Gripping this site takes two kinds of chemistry at once. Greasy side chains from helices and a strand make up much of the surface, so a binder needs nonpolar groups that fit them closely. Acidic residues sit among them, with a lysine nearby, so the binder's charges also have to land in the right places.

The target is an antibiotic biosynthesis monooxygenase from Roseobacteraceae, and the binder is a nanobody. Structures and changes in binding alike were computed, never measured. Both chains are numbered sequentially as shown, not by an antibody scheme.

Target sequence: MQDTTQNHVMETVLFKLKDGVTTDAFLKAAEASVTYVENCSGFISRRLSGAAGTQWVETIEWASLADAEAASAGLAAAEGIGDFLAAVDETSVAMHHTQVQLSLR

Starting nanobody: QVQLQESGGGLVQAGGSLRLSCAASGSTAYLFSMGWYRQAPGKQRELVAVIRFGRTEYADSVKGRFTISRDNAKNTVYLQMDSLRPEDTAVYYCNARSWYEGLQEYWGQGTQVTVSS

This is the structural model for those sequences.
């Protein structure tokens, strides 16, 4: 029986919001991303943490790197996603993909 | 790494049309912006048109004459240039931006567009 986490990838995105974007406005805009991401093939889990004026962190666990890449490639075309993506200071973004090696509950 | 390959430039009479293409290859899953800049002799490089997060932006000098589009399946951006004028003569550069491992910016080699009177 294969370990179900063998190919799992953690996508970690670090970013800041553009000046003037509030936490409430950003989270409202992020609602479109929730629907999109939850319906992507290979989606496992997501956490989004931060506050206006500080560092934000998003982590998404995917069943494979290919799943993470496919979701990213389709993101710009997702319905309603424009406000969510436009709220991010594009110069602040750092993104990493790492293989899940240990998972505890 | 992203590589950009441009095509479609050339010589055209004023009032004519050209279509530029720019194909992106490599780590393209995280491209959020693709577009075109141009640089005429003795002038600064300027934005012509860009698609960023599915939204288009045009320089005022080309609005109504140029149309940018993107084929997401091919990771290719197109610039349809209609009603060309001699002042559109420039080297046109494809530009792309990506969030893969930080903000990355990529440029093509440029393609010459020459509009004769």
């Amino acid at each position: 029986m294969q370990d179900t986490t063998q190919n799992h990838v953690m996508e970690t995105v670090l970013f800041k919001l553009k000046d003037g974007v509030t936490t409430d406005a950003f989270l409202k805009a992020a609602e479109a991303s929730v629907t999109y991401v939850e319906n992507c093939s290979g989606f496992i889990s997501r956490r989004l943490s931060g506050a206006a004026g500080t560092q934000w962190v998003e982590t998404i666990e995917w069943a494979s790197l290919a799943d993470a890449e496919a979701a990213s490639a389709g993101l710009a075309a997702a319905e309603g996603i424009g406000d969510f993506l436009a709220a991010v200071d594009e110069t602040s973004v750092a993104m990493h993909h790492t293989q899940v090696q240990l998972s505890l509950r | 790494q992203v590589q950009l390959q441009e095509s479609g430039g050339g010589l055209v009479q004023a009032g004519g049309s050209l279509r530029l293409s720019c194909a992106a290859s490599g780590s393209t899953a995280y491209l959020f912006s693709m577009g075109w800049y141009r640089q005429a002799p003795g002038k600064q490089r300027e934005l012509v048109a860009v698609i960023r997060f599915g939204r288009t932006e045009y320089a005022d000098s080309v609005k109504g004459r140029f149309t940018i589009s993107r084929d997401n399946a091919k990771n290719t951006v197109y610039l349809q240039m209609d009603s060309l004028r001699p002042e559109d003569t420039a080297v046109y550069y494809c530009n792309a931006r990506s969030w893969y491992e930080g903000l990355q910016e990529y440029w093509g080699q440029g393609t010459q567009v020459t509009v004769s009177s």

On the target, Leu75, Ala76, Ile81 and Leu85 supply helical nonpolar surface, and Met95 lies on a strand. Glu69, Asp83 and Glu90 bring negative charge, and Lys18 positive. The model found no settled way for the starting nanobody to bind. It was the first working design, and each mutant below was compared with the working design of its moment.

## Leu103Pro

Late in CDR3, proline replaced leucine at position 103. The substitution was predicted to boost binding, and it was carried forward. Leu103 had no dependable contacts, because the starting design had no settled pose. Pro103 only grazed the target's Thr91 and Val93. Contacts this light do not explain the gain.

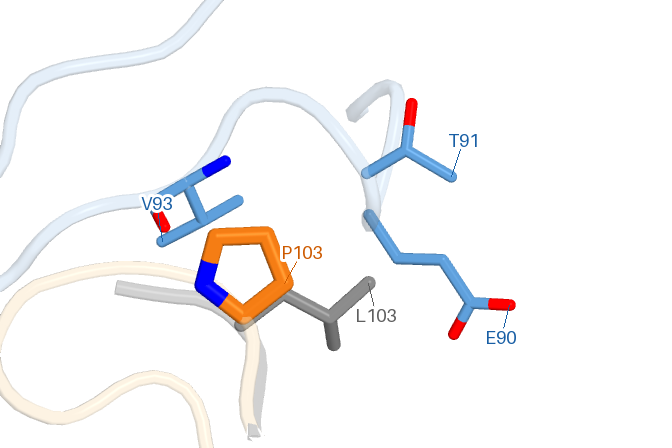
Leu103Pro near the target's Glu90, Thr91 and Val93, with the old side chain in gray, the new one in orange and the target's residues in blue. Here and below, any dashes link polar atoms that lie close in one sampled model; the text counts only contacts that most of the models share.

## Trp99Leu

Trp99 sits in the middle of CDR3, and here it became leucine. The modelled interaction got much weaker, so the working design kept its tryptophan. Trp99 had lain against the target's Glu90 and Val93, its side chain hydrogen-bonded to the backbone of Glu90, and its own backbone paired with that of Met95. With Leu99 the model no longer settled on a pose. Leucine is smaller and has no aromatic ring, so it probably could not cover the same surface.

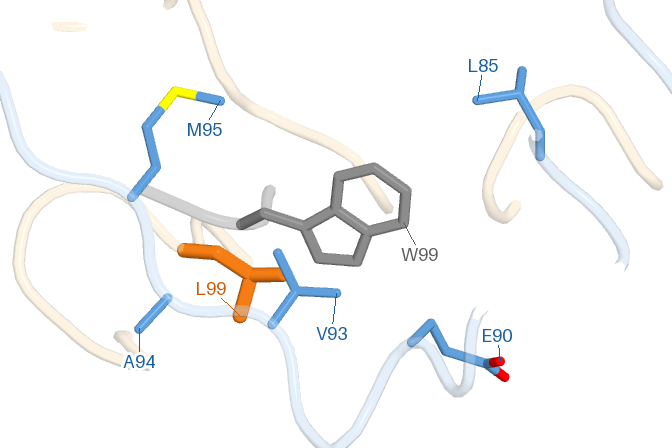
Trp99Leu, with the target's Leu85, Glu90, Val93, Ala94 and Met95.

## Gly54Ala, Tyr100Phe and Gly102Asp

This mutant carried one substitution in CDR2, Gly54Ala, and two in CDR3, Tyr100Phe and Gly102Asp. It came out behind in the prediction and was set aside. Gly54 had made no steady contact. Tyr100 had lightly touched the target's Met95 and His97, while Gly102 had brushed Val93, Ala94 and Met95. None of the replacements had a reliable contact. Asp102 would have put a negative charge beside mostly nonpolar residues, which may have hurt, but the three changes cannot be separated.

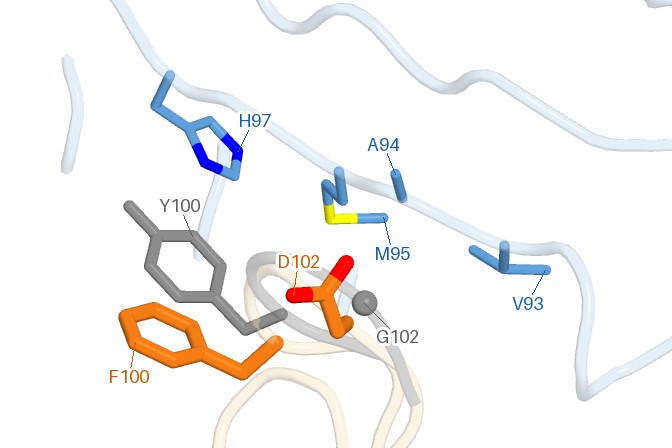
Gly102Asp and Tyr100Phe, with the target's Val93, Ala94, Met95 and His97.

## Phe53Gly, Gly54Ser and Arg97Leu

Two neighbours in CDR2 changed, Phe53 to glycine and Gly54 to serine, along with Arg97 to leucine at the start of CDR3. Together they came out ahead in the prediction and joined the working design. Phe53 had lain against the target's Leu85; Gly53 made only light contact with Ala76, Ile81 and Leu85. Position 54 had no steady contact before or after. Leu97 now rested on Glu90, where Arg97 had held nothing steadily.

Elsewhere, the binder's Ala29 met the target's Ala73, and Phe32 reached Ser72 and Leu75. Trp99 lost its contacts with Glu90 and its backbone pairing with Met95. Removing the bulk at 53 may have let CDR1 come closer, though this mutant alone cannot show which substitution mattered.

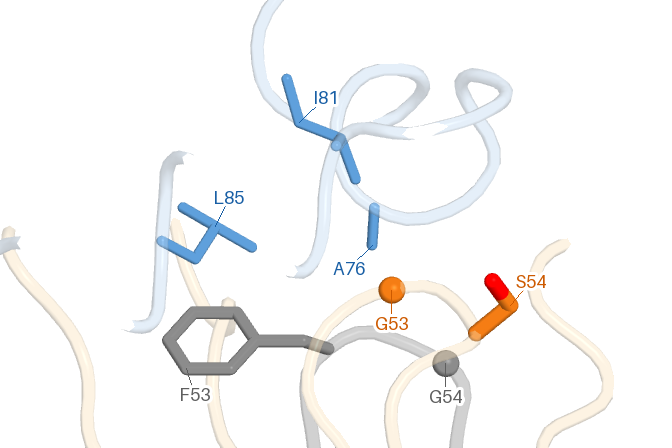
Phe53Gly and Gly54Ser, with the target's Ala76, Ile81 and Leu85.

## Glu57Asp

Near the end of CDR2, Glu57 was shortened to aspartate, keeping its negative charge. The mutant was predicted to bind better and became the working design. Neither side chain had a steady contact with the target. The one recorded shift was a loss, the backbone hydrogen bond between the binder's Ala29 and the target's Ala73. The contacts leave this gain unexplained.

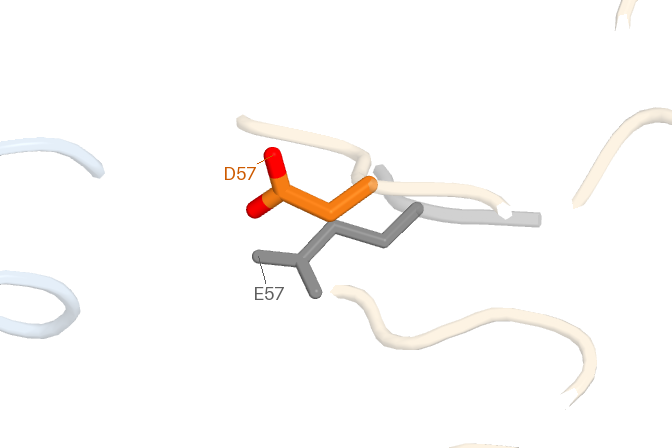
Glu57Asp, with no target residue close enough to be drawn.

## Phe32Ile

In CDR1, isoleucine took the place of Phe32. This was predicted to diminish binding severely, and Phe32 stayed. The phenylalanine had lain against the target's Ser72, Leu75 and Leu85, and with Ile32 no settled pose remained. Isoleucine is also nonpolar, but it is smaller and lacks the flat ring, so it likely filled this greasy surface less well.

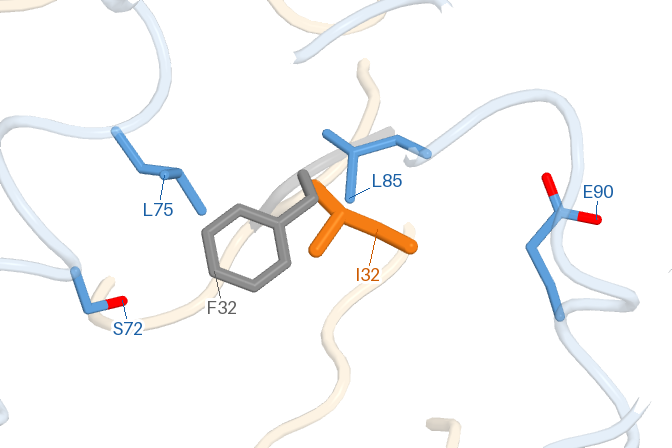
Phe32Ile, with the target's Ser72, Leu75, Leu85 and Glu90.

## Arg52Lys

At position 52 in CDR2, lysine replaced arginine, one positive residue for another. The modelled interaction got weaker, and the substitution was dropped. Arg52 formed a salt bridge with the target's Glu90 and lay against Leu85 and Ala86, despite sitting near the like-charged Lys18. Lys52 kept the salt bridge, the Leu85 contact and the awkward neighbour, but lost Ala86.

The binder's Ser33 also lost its hydrogen bond to Glu90, while Ala29 regained its backbone bond with Ala73. Charge alone did not seem to be enough; arginine's larger head group may cover the surface better.

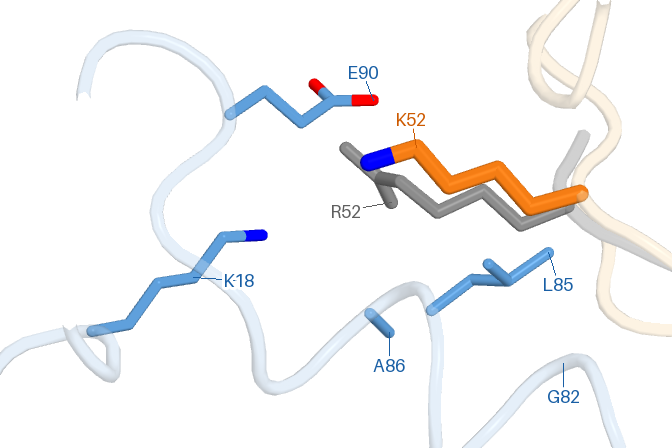
Arg52Lys, with the target's Lys18, Gly82, Leu85, Ala86 and Glu90.

## Ala29Gly and Leu97Ile

Ala29 in CDR1 became glycine, and Leu97 in CDR3 became isoleucine. The pair fell far behind in the prediction, leaving the working design unchanged. Ala29 had rested on the target's Ala73 and Leu97 on Glu90, and neither contact survived in a settled pose. Glycine has no side chain to replace alanine's small nonpolar contact, which may be part of the reason, but the two effects cannot be told apart.

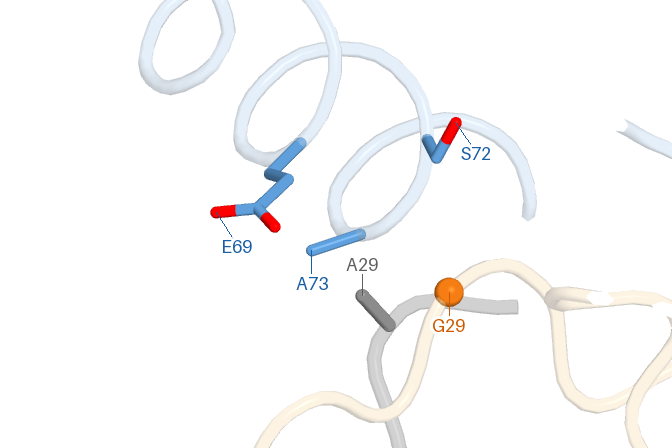
Ala29Gly, with the target's Glu69, Ser72 and Ala73.

## Gly53Val

Valine was placed at position 53 in CDR2, where the working design now had glycine. Predicted binding dropped sharply, and Gly53 was kept. Glycine had only skimmed the target's Ala76, Ile81 and Leu85. Valine suits a nonpolar surface in principle, yet the model lost its settled pose. The likeliest reason is size, with too little room here for a branched side chain.

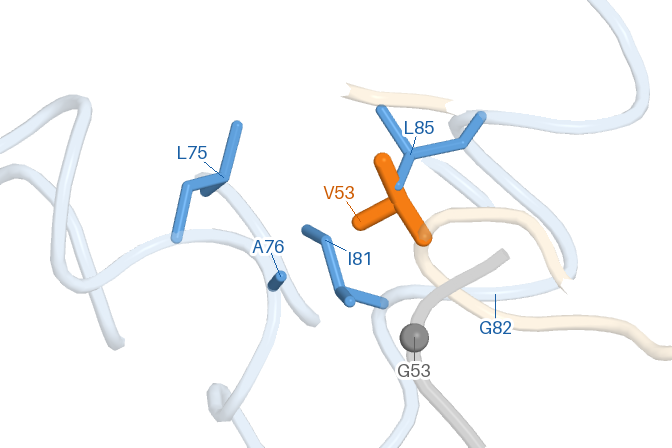
Gly53Val laid onto the earlier design's pose, with the target's Leu75, Ala76, Ile81, Gly82 and Leu85.

## Arg52Ser

Position 52 was changed again, this time from arginine to the short, neutral serine. The modelled interaction became much weaker, so Arg52 remained. Arginine's salt bridge with the target's Glu90 and its contacts with Leu85 and Ala86 had no settled replacement. Serine has neither the charge to pair with Glu90 nor the size to cover the nonpolar neighbours.

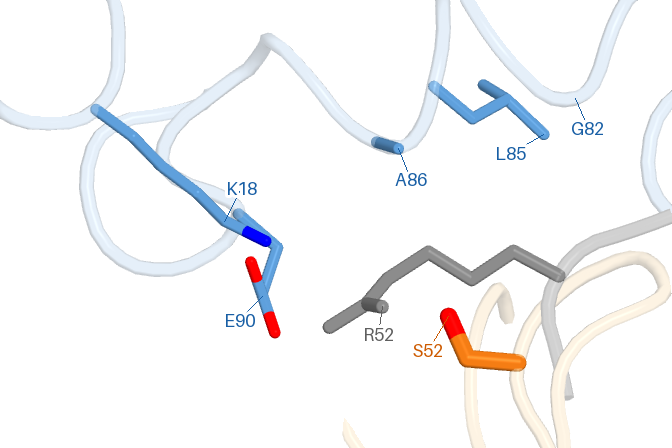
Arg52Ser, with the target's Lys18, Gly82, Leu85, Ala86 and Glu90.

## Gly53Phe

This substitution put back the phenylalanine that the starting nanobody had at position 53, leaving the rest of the working design alone. It came out far behind in the prediction and was rejected. Phe53 did find partners, lying against the target's Ala76 and Leu85 more firmly than glycine had.

The cost appeared in CDR1. Phe32 gave up Ser72 and Leu75 and turned to Glu90, while Ala29 exchanged its packing against Ala73 for a backbone bond there and a contact with Glu69. The large ring probably displaced neighbours that mattered more.

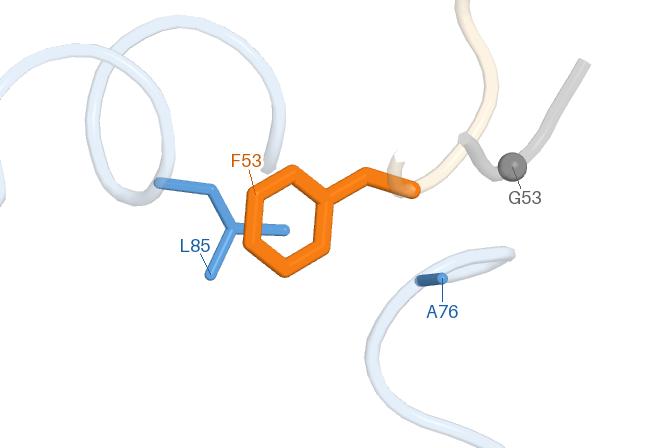
Gly53Phe, with the old binder laid onto the new pose and the target's Ala76 and Leu85.

## Gly53Ile

Isoleucine was next at position 53, again replacing glycine. Binding was predicted to suffer greatly, and the working design stood. Glycine's light contacts with the target's Ala76, Ile81 and Leu85 gave way to no settled pose at all. As with valine and phenylalanine, the side chain was nonpolar but bulky, which again suggests a limit on size.

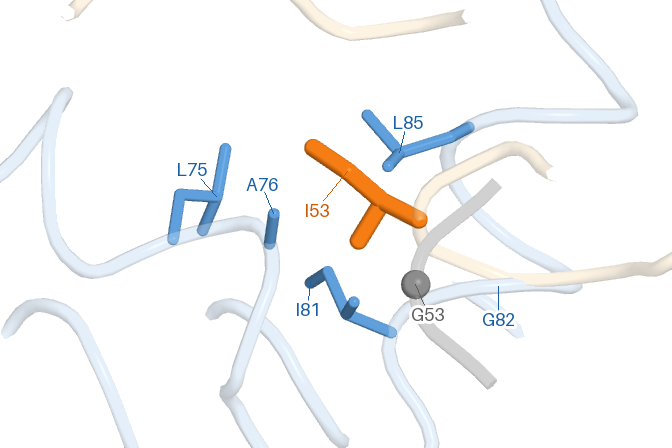
Gly53Ile laid onto the earlier design's pose, with the target's Leu75, Ala76, Ile81, Gly82 and Leu85.

## Tyr30Phe, Ser33Asn and Leu97Pro

Two CDR1 residues changed, Tyr30 to phenylalanine and Ser33 to asparagine, together with Leu97 to proline in CDR3. The modelled interaction got far weaker, and all three were discarded. Tyr30 had lain against the target's Ser72, Met95 and His97 and hydrogen-bonded to His97. Ser33 had bonded to Glu90, which Leu97 also touched.

No settled pose replaced these contacts. Phenylalanine lacks tyrosine's hydroxyl, so some polar contact may have been lost, but no single substitution can be blamed.

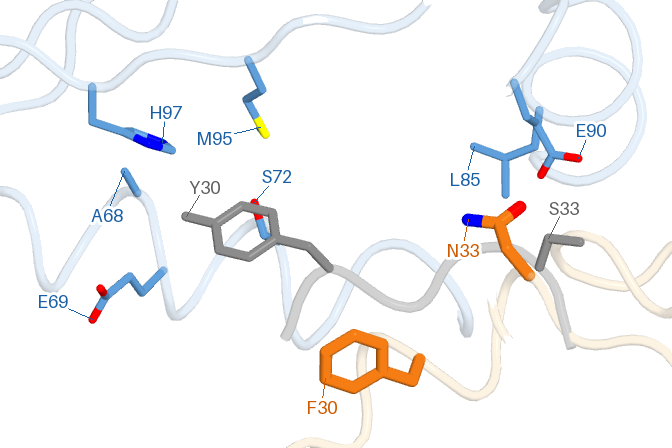
Tyr30Phe and Ser33Asn laid onto the earlier design's pose, with the target's Ala68, Glu69, Ser72, Leu85, Glu90, Met95 and His97.

## Trp99Phe

Trp99 in CDR3 was replaced once more, now by phenylalanine, which keeps an aromatic ring. The mutant was predicted to bind much more weakly, and tryptophan stayed. In the working design Trp99 lay among the target's Val13, Leu85, Val88 and Val93. Phe99 held Leu85 and Val93, added Glu90 and a backbone bond with Met95, but lost Val13 and Val88.

CDR1 shifted too: Phe32 left Ser72 and Leu85 for Ala76 and Met95, Ser33 lost its bond to Glu90, and Tyr30 gained one to Glu69. Phenylalanine's smaller ring probably could not span the whole nonpolar patch.

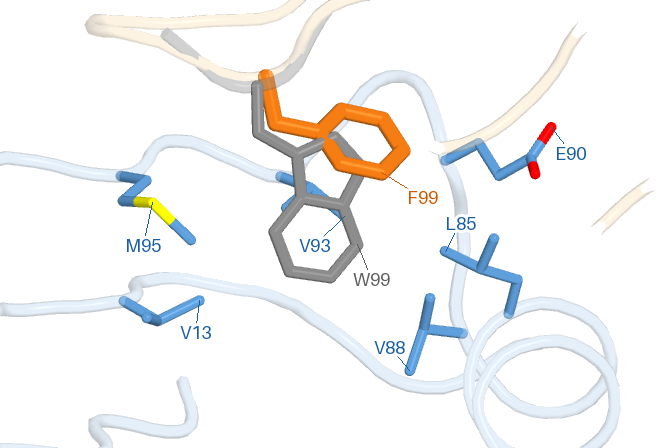
Trp99Phe, with the target's Val13, Leu85, Val88, Glu90, Val93 and Met95.

## Thr56Pro

In CDR2, Thr56 became proline. The mutant came out ahead in the prediction and was adopted. Position 56 had no steady contact with the target in either form. The only recorded change was in CDR3, where the binder's Tyr100 now lay against the target's His97. How a change at 56 would bring that about is not clear from the contacts.

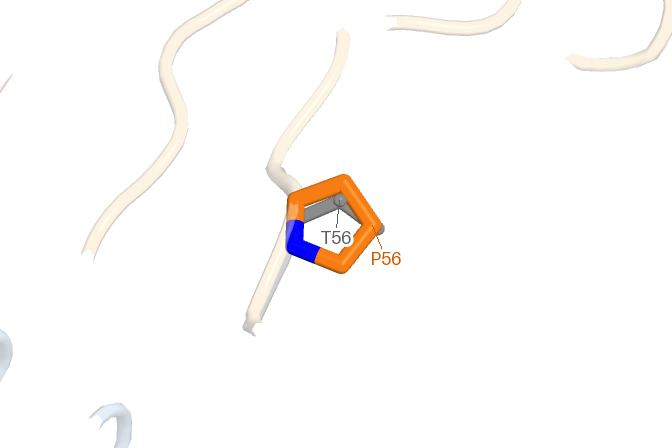
Thr56Pro, with no target residue close enough to be drawn.

## Arg52Gln

Glutamine replaced Arg52 in CDR2, keeping a polar side chain but removing its charge. This was predicted to diminish binding by a wide margin, and arginine was retained. Gln52 still touched the target's Ala86, but the Glu90 salt bridge and the Leu85 contact were gone.

Tyr30 gained hydrogen bonds to the target's Glu11 and His97, and Ala29 moved from Ala73 to Glu69. The binder's Asn72 lost Ala76, and Glu101 lost its backbone bond with Met95. A neutral side chain cannot form the salt bridge, and leaving the vicinity of Lys18 did not make up for that.

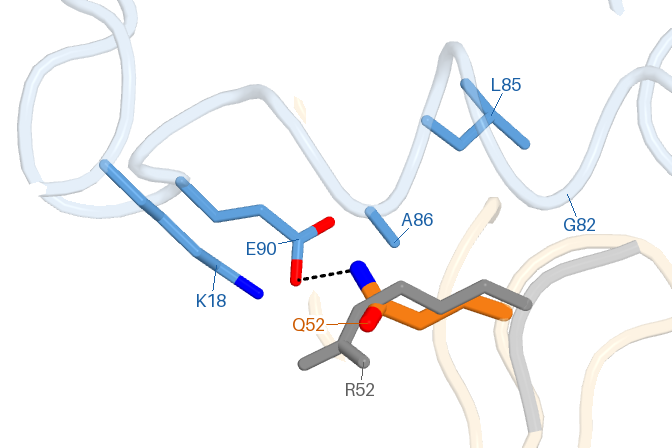
Arg52Gln, with the target's Lys18, Gly82, Leu85, Ala86 and Glu90.

## Leu31Ile and Glu105Asp

Leu31 in CDR1 became isoleucine, and Glu105 near the end of CDR3 became aspartate. The modelled interaction got stronger, and both substitutions were carried forward. Ile31 made slight contact with the target's Ala76, where Leu31 had held nothing steadily, and position 105 stayed out of contact. Meanwhile Asn72 lost Ala76 and Tyr100 lost His97. These small exchanges do not account for the gain, and the two substitutions were not tested apart.

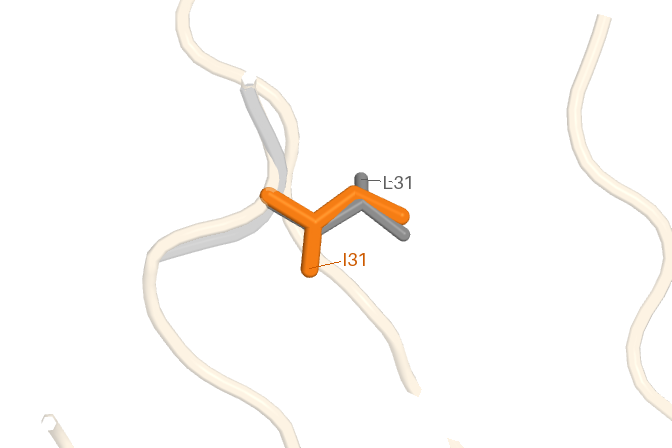
Leu31Ile, with no target residue close enough to be drawn.

## Arg52Leu and Pro103Tyr

Arg52 in CDR2 became leucine, while Pro103 in CDR3 became tyrosine. The mutant landed far behind in the prediction, and the working design was left as it was. Leu52 kept the contacts with the target's Leu85 and Ala86 but could not form the salt bridge with Glu90. Tyr103 held Thr91 and gained Glu90, but lost Val93.

Phe32 let go of Ser72, Leu75 and Leu85 in favour of Glu90, and Trp99's side chain bonded to the backbone of Glu90. The lost charge at 52 is a plausible cause, though Tyr103 may share the blame.

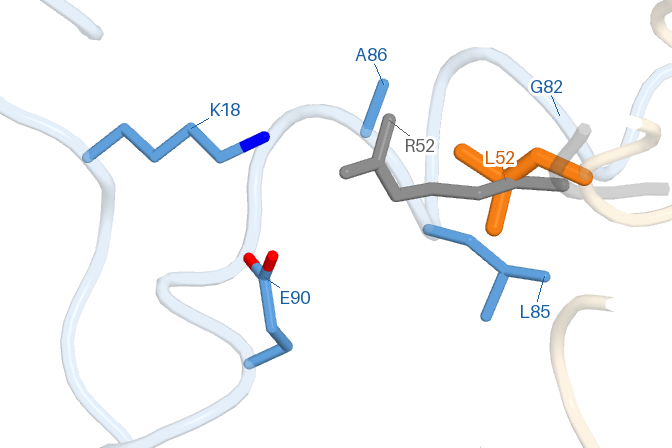
Arg52Leu, with the target's Lys18, Gly82, Leu85, Ala86 and Glu90.

## The final design

The best design overall was the mutant with Leu31Ile and Glu105Asp, which also carried Phe53Gly, Gly54Ser, Thr56Pro, Glu57Asp, Arg97Leu and Leu103Pro. It was predicted to bind far better than the starting nanobody, through an interface the model now settled on with confidence.

Final nanobody: QVQLQESGGGLVQAGGSLRLSCAASGSTAYIFSMGWYRQAPGKQRELVAVIRGSRPDYADSVKGRFTISRDNAKNTVYLQMDSLRPEDTAVYYCNALSWYEGPQDYWGQGTQVTVSS

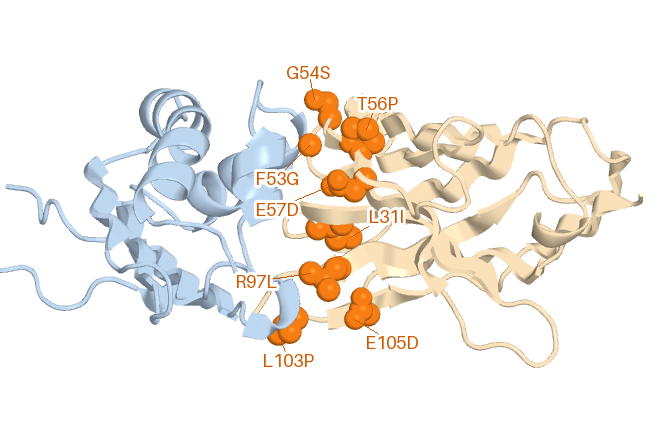
The whole final complex, with the target in pale blue, the binder in pale orange and the side chains that differ from the start shown as orange spheres.

## What this target wants from a binder

The predictions favor large aromatic side chains on the nonpolar surface. Trp99 spans the target's Val13, Leu85, Val88, Val93 and Met95, and both smaller replacements fell far behind. Phe32 covers Ser72, Leu75 and Leu85, where isoleucine was a poor substitute.

Position 52 calls for arginine, which pairs with Glu90 while covering Leu85 and Ala86. Lysine was the mildest loss there; serine and glutamine cost far more, as did leucine, though leucine came with a second change. Position 53 favors glycine. Valine, isoleucine and phenylalanine all did much worse, so a greasy surface nearby is not a reason to add bulk.

Other contacts look useful but are less certain. Ala29 against Ala73, Tyr30 near Ser72, Met95 and His97, Ser33 bonded to Glu90, and Leu97 resting on Glu90 were disturbed only in combinations. Arg55, which forms a salt bridge with Asp83, and Glu101, whose backbone pairs with that of Met95, were never changed. Pro103 was favored over leucine, while tyrosine there was tried only alongside the loss of Arg52.

The predictions also favored proline at 56 and aspartate at 57, without contacts to say why. What they advise against is trimming the aromatic anchors, removing the positive charge at 52 or crowding position 53. An added negative charge at 102 is also suspect, though it was never tested alone.